Designing a small binder for an HNH endonuclease

A tryptophan sits on a helix of the target, with several arginines close by and loops to either side. The target is an HNH endonuclease from Hyphomicrobiales, possibly one domain of it, and the binder is a helical miniprotein of 94 residues.

Target sequence: MPKLRRLRDDAYNRQDGHCWYCGRLMSPADGIDSSRCTAEHLLPQCEGGKDKRDNVVAACWLCNSRRHRRKVPLSPEAYYIHVRALIAEGRWHVRCWMPDRILS

Starting binder: NIIDDIIDLLERIKRALEKGDYKKARRYINIFIDILDDIIDMLEKEGDPDEKKLIRILRRFKLKGIELAESPPEDMRERLEELLEEFKKELKNQ

Predicted complex (target, then binder):
Amino acid sequence: MPKLRRLRDDAYNRQDGHCWYCGRLMSPADGIDSSRCTAEHLLPQCEGGKDKRDNVVAACWLCNSRRHRRKVPLSPEAYYIHVRALIAEGRWHVRCWMPDRILS
Amino acid sequence: NIIDDIIDLLERIKRALEKGDYKKARRYINIFIDILDDIIDMLEKEGDPDEKKLIRILRRFKLKGIELAESPPEDMRERLEELLEEFKKELKNQ
Repeated sequence: MPKLRRLRDDAYNRQDGHCWYCGRLMSPADGIDSSRCTAEHLLPQCEGGKDKRDNVVAACWLCNSRRHRRKVPLSPEAYYIHVRALIAEGRWHVRCWMPDRILS
Repeated sequence: NIIDDIIDLLERIKRALEKGDYKKARRYINIFIDILDDIIDMLEKEGDPDEKKLIRILRRFKLKGIELAESPPEDMRERLEELLEEFKKELKNQ
């Protein structure tokens, strides 16, 4: 999936390394932690979404995984609003990625 | 799939233990604990009552992960394998 990887990396750079949903700094996509960068389609592929710059954002693994697991799905935009509401209430706890966090 | 990703991490811990790389194994066990803690915290803050059972299950596995990280090296492989099989049974078969 080289094109999707490039789109993810481009989105990561456009977002200054911050998750599209929660805003935390993300670790590299080849990491294994909850803050690692993933590709997120704003319109899902199963609904006709394409691998294009305006349809791919970078989201941390935790936000991406949680949104897709919800019993009643939220659109990316609705989930963004949901996450931001929790952050404003002090109810969103996520670990920030730090270089060499565990001394590699 | 979130469950499959966590199982992949547990398999990486297993492979590190098979190689005797206990430093890497402990590092990955701590990441496993942190991932569960992040998921539990997010589920609690989202407040979906349908997820209460999942939260209880994840808390139990978080405690097992802590116990595993504190284990002497000679016990870690067996305890990891038990944890992995229990995790699959509880969360992949739900």

Every structure and outcome here is computed, and none has been checked by experiment. Each mutant carries one or more swaps in the binder and is compared with the working design, the best so far. At first this is the starting binder, which the model cannot place on the target with confidence.

1. Does E46W, in the binder's second helix, bring about stronger predicted binding than that of the working design? Result: no, predicted binding weakens. An acid gives way to a large aromatic ring, but neither version has a dependable position on the target, so contacts cannot explain the decline. The swap is dropped.

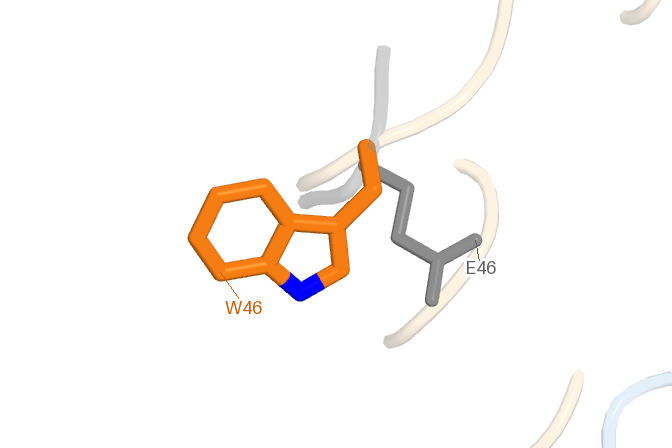
E46W with the old binder laid onto the new pose, old side chain gray and new orange; target residues, blue in these close-ups, are too distant to appear. Dashes in these pictures mark polar contacts in a single prediction; the description keeps to bonds found in a majority of the models.

2. Would the mutant with D38Q and K45S be expected to bind less well than the working design? Result: yes, less well. Both swaps replace a charge on the second helix with a neutral polar group. The binder's placement stays uncertain, which leaves the cause unknown, and neither swap is kept.

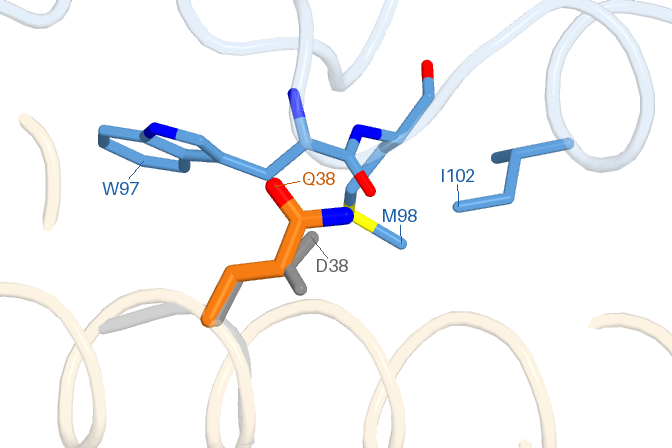
D38Q with the old binder laid onto the new pose, near target W97, M98 and I102.

3. In the model, do I35A and D50S tighten or loosen the complex? Result: they loosen it. I35A trims a hydrophobic side chain on the second helix, and D50S removes an acid from the third. Again there are no trustworthy contacts to compare, and the starting binder stays.

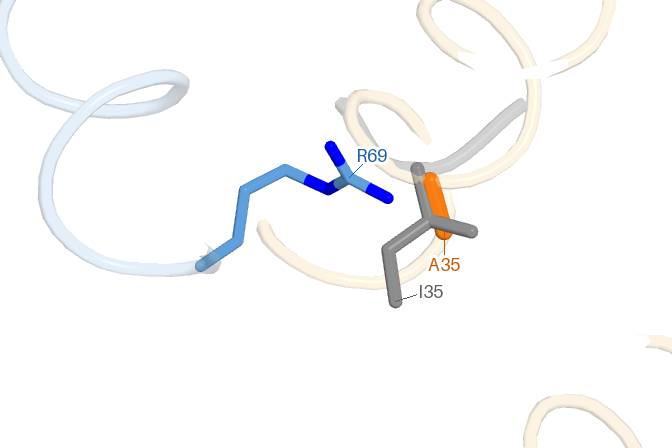
I35A with the old binder laid onto the new pose, near target R69.

4. Is the version with K45L and E46V predicted to be a better binder than the working design? Result: no, it is predicted to be poorer. Two charged neighbours on the second helix become hydrophobic, yet the binder still finds no clear resting place. With no contacts to explain the result, both swaps are set aside.

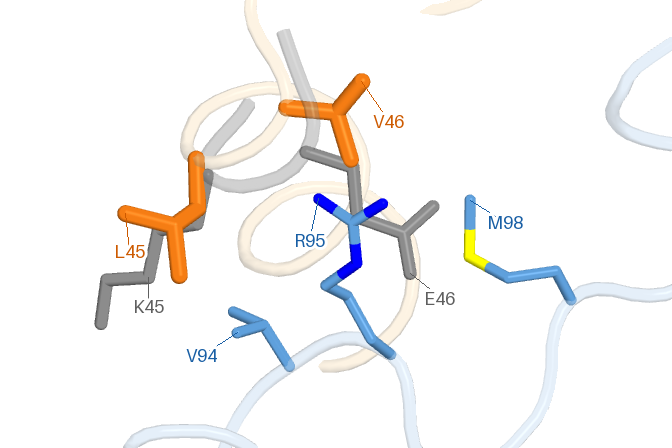
K45L and E46V with the old binder laid onto the new pose, near target V94, R95 and M98.

5. Is the binder improved by E51D and L54F, both in its third helix? Result: it appears so, as predicted binding strengthens. A definite arrangement now emerges, in which binder D51 forms a salt bridge with target R66 and binder F54 lies against target R69. Arginine can pair with an acid and also offers a flat face to an aromatic ring, so either swap could be helping. Both enter the working design.

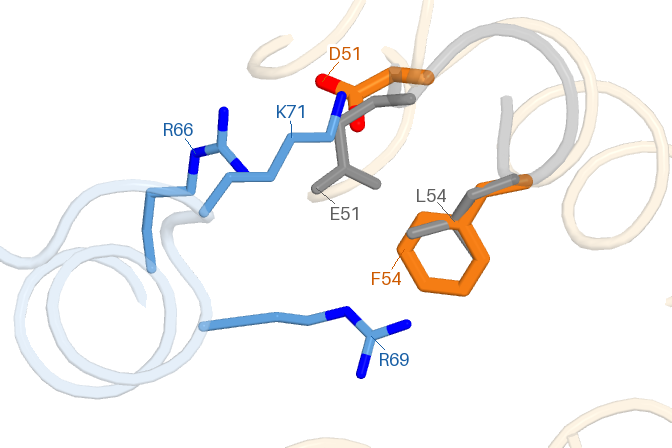
E51D and L54F with target R66, R69 and K71.

6. Do K45A and D48L lead to stronger predicted binding? Result: no, it weakens sharply. Binder K45, on the second helix, had rested against target R91 and W92, with a backbone hydrogen bond to R91; binder D48, in the following loop, had no lasting contact. The mutant can no longer be placed reliably. Losing the lysine's long chain is a plausible cause, though a leucine in the loop may also matter. Both swaps are dropped.

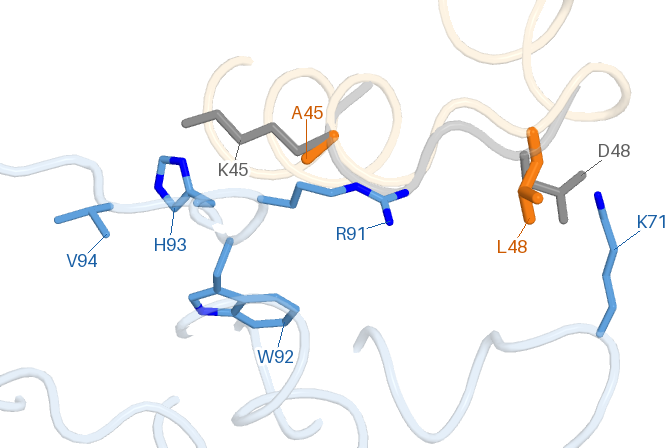
K45A and D48L laid onto the earlier pose, with target K71, R91, W92 and H93.

7. Would the D51A mutant be expected to bind less well than the working design? Result: yes, far less well. Alanine cannot keep this third-helix salt bridge to target R66, and the binder's position becomes uncertain. This lone swap suggests that the acid helps anchor the present design. The starting binder had glutamate here, so an acid alone is apparently not enough. D51 stays.

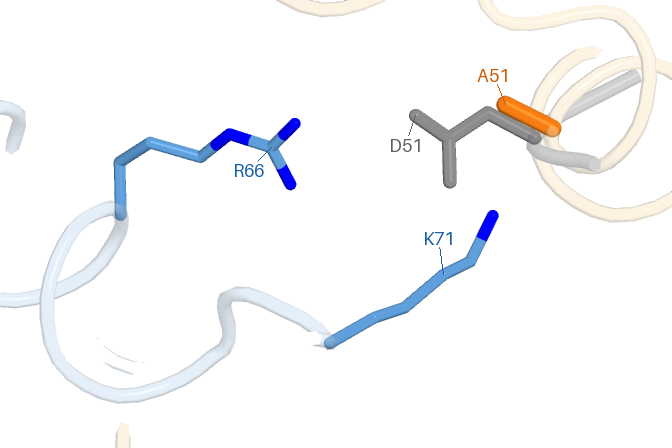
D51A laid onto the earlier pose, with target R66 and K71.

8. Do I2M and M42A tighten or loosen the modelled complex? Result: they tighten it greatly. On the first helix, binder I2 touched target W61 and S65; the longer, more flexible methionine also reaches target R66 and R69. On the second, binder M42 lay against target L62, R66 and W92, whereas A42 nestles against R66 and makes a backbone hydrogen bond with it.

Elsewhere, binder D34 gains contact with target R95, and binder E46 a hydrogen bond to target H82. Binder R12, L43 and D50 lose their contacts with target I32, R66 and K71, respectively. Added reach at one position and less bulk at the other may let the helices settle better, but the credit cannot be divided. Both swaps are carried forward.

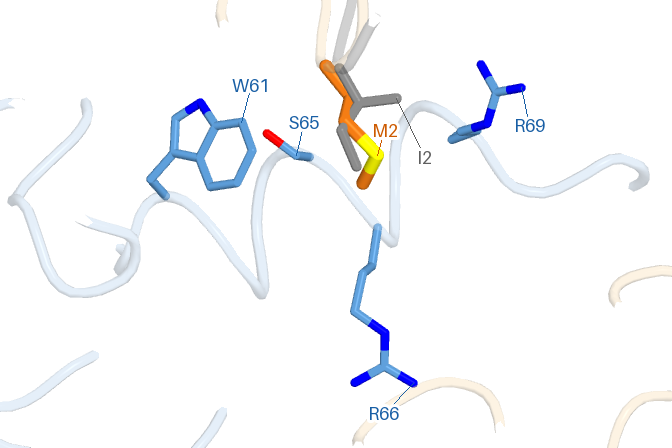
I2M with target W61, S65, R66 and R69.

9. Is the version with D34N and E46L a better binder in the model? Result: no, it is a much poorer one. Both acids belong to the second helix. Binder D34 had a salt bridge to target R95, while binder E46 paired with target R66 and R70, hydrogen-bonded to H82 and made a backbone hydrogen bond with R91. Neither replacement can form a salt bridge, which probably explains why the binder loses its defined position. Neither is kept.

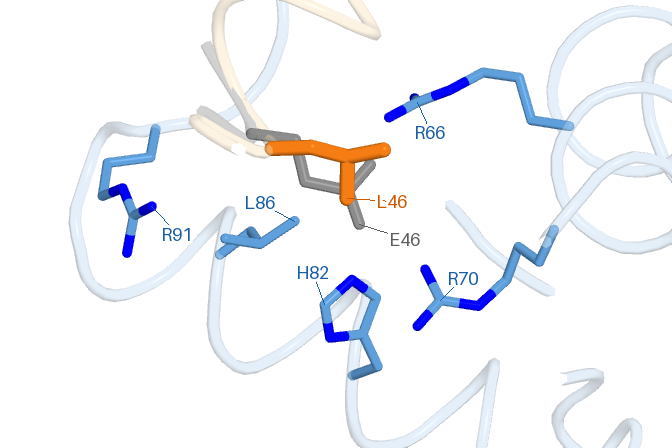
E46L laid onto the earlier pose, with target R66, R70, H82, L86 and R91.

10. Is the binder improved by D5V together with E46L? Result: it appears not; predicted binding worsens greatly, and the placement is again unreliable. On the first helix, binder D5 touched target W61 and hydrogen-bonded to it, a bond that valine's side chain cannot make. Binder E46 again gives up its charged and polar partners. E46L is common to this setback and the previous one, making it the likely suspect, although it is never tested alone. Both swaps are dropped.

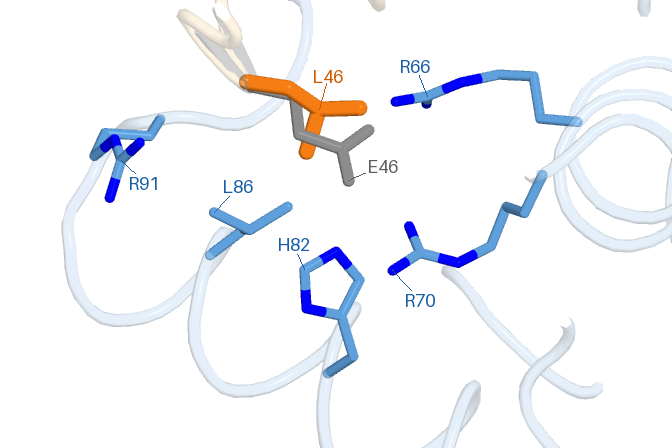
E46L from this mutant laid onto the earlier pose, with target R66, R70, H82, L86 and R91.

11. Does D38E bring about stronger predicted binding? Result: no, it roughly matches the working design. On the second helix, binder D38 hydrogen-bonded to target S34 and paired with target R95. The longer glutamate keeps the S34 bond, pairs with target R24 instead, touches target L62 and hydrogen-bonds to target H93. Binder D34 and D37 lose contacts with R95, while binder D50 regains target K71. Gains and losses seem to cancel, and D38 stays.

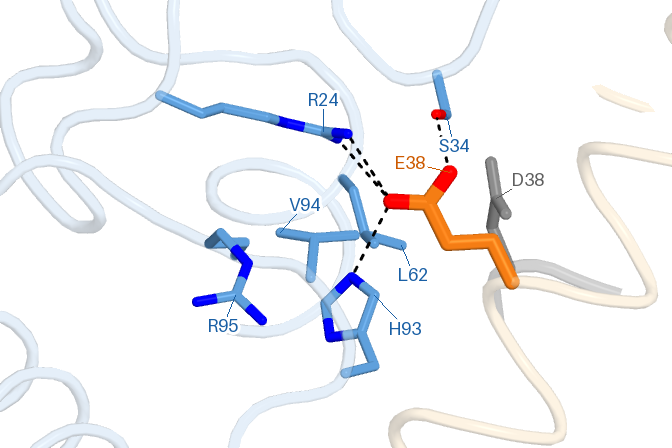
D38E with target R24, S34, L62, H93 and R95.

12. Would the mutant with Y28L and I35Y, both in the second helix, be expected to bind less well? Result: yes, far less well. Binder Y28 lay against target I32, but the leucine meets target L103 instead. Binder Y35 keeps the isoleucine's contacts with target D33, S34 and W61 and adds a hydrogen bond to target R36. Other contacts appear too, although binder M2 loses target R66. These changes do not readily explain so large a decline; perhaps the bulkier ring disturbs the fit. Neither swap is kept.

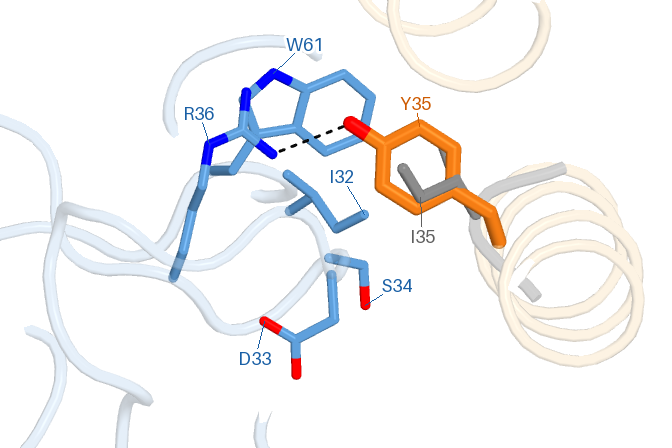
I35Y with target I32, D33, S34, R36 and W61.

13. Does F54Y tighten or loosen the modelled complex? Result: it loosens it greatly. The third-helix ring still lies against target R69 and now hydrogen-bonds to it, and binder D50 pairs with target K71. However, binder M2, D41 and E46 lose contacts with target R66, H93 and H82, respectively. Accommodating the hydroxyl may shift the binder, so a new hydrogen bond need not be a net gain. F54 stays.

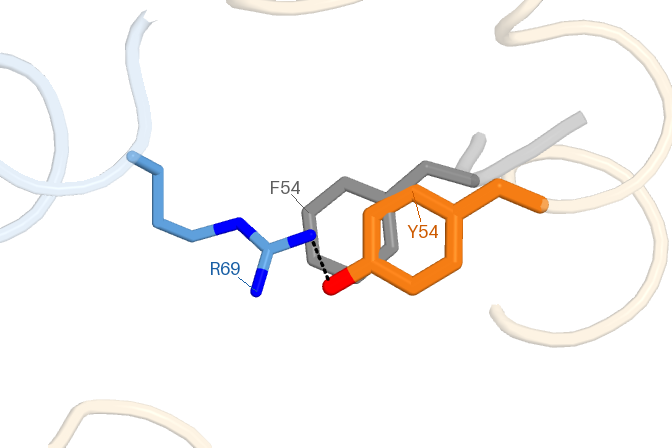
F54Y with target R69.

14. Is the A42D version predicted to be a better binder? Result: no, a far poorer one. Binder A42, on the second helix, sat close against target R66 with a backbone hydrogen bond; with aspartate, no convincing arrangement remains. An acid beside an arginine looks attractive, but this snug spot may be unable to satisfy a charged group. Size alone is an unlikely explanation, since the larger methionine allowed a defined complex. A42 stays.

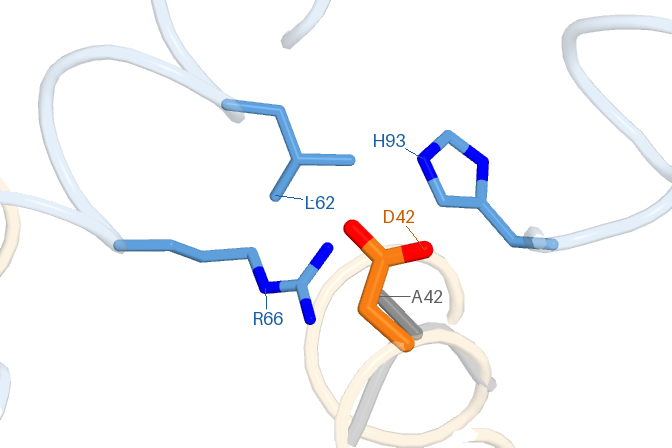
A42D laid onto the earlier pose, with target L62, R66 and H93.

15. Is the binder improved by L43E? Result: it appears so, with stronger predicted binding. Binder L43, on the second helix, only grazed target R66, whereas glutamate forms a salt bridge with it. Binder D50 also regains target K71, while binder D38 lies less closely against target R95. The long, flexible acid probably reaches the arginine's charged tip from a spot where leucine did little. The swap joins the working design.

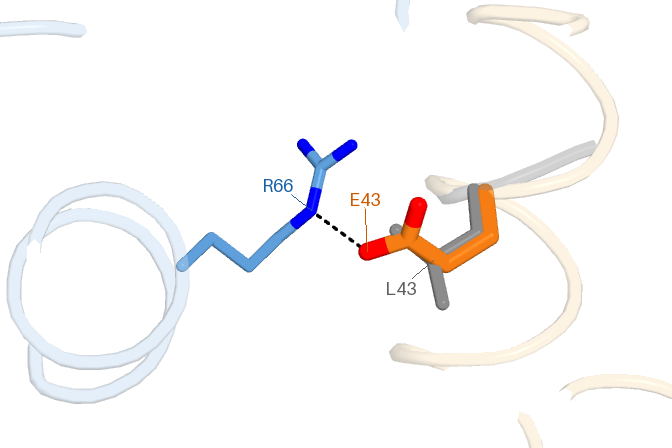
L43E with target R66.

16. Does D41E bring about stronger predicted binding? Result: no, it is about the same. Either acid at this second-helix position rests against target H93. Binder E46 gains contact with target L86, and binder D50 loses its salt bridge to target K71. The extra length seems to matter little, and D41 stays.

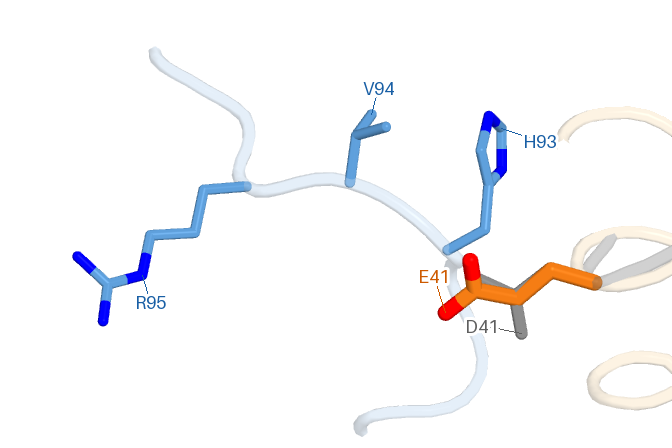
D41E with target H93, V94 and R95.

The best design overall is mutant 15, which carries I2M, M42A, L43E, E51D and L54F. Its interface is modelled with confidence, and it is predicted to bind far better than the starting binder.

Final binder: NMIDDIIDLLERIKRALEKGDYKKARRYINIFIDILDDIIDAEEKEGDPDDKKFIRILRRFKLKGIELAESPPEDMRERLEELLEEFKKELKNQ

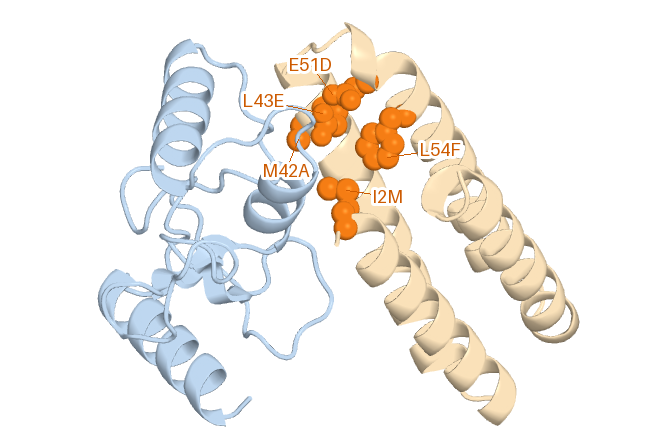
The whole final complex, target pale blue and binder pale orange, with side chains that differ from the start as orange spheres.

The predictions favor a binder that meets this target's positive charges with well-placed acids. Binder E43 and E46 pair with target R66, E46 also with R70, D37 and D38 with R95, and D50 with K71. Binder D51 mattered when tested, although it has no steady contact in the final model.

They also favor hydrophobic cover for target W61, from binder M2, I6, I35 and I39, with a hydrogen bond from binder D5. Binder L9, Y28 and I31 surround target I32, and the long chain of binder K45 lies along target R91, W92 and H93. Binder position 54 does best with phenylalanine against target R69, and position 42 with a small, uncharged side chain against target R66.

The predictions argue against an acid at binder position 42, a hydroxyl on the ring at 54 and alanine at 51. Less certainly, because those swaps came in pairs, they discourage replacing binder K45 or E46 with hydrophobic residues, or adding bulk at 35. Lengthening the acids at 38 or 41 brings no predicted gain.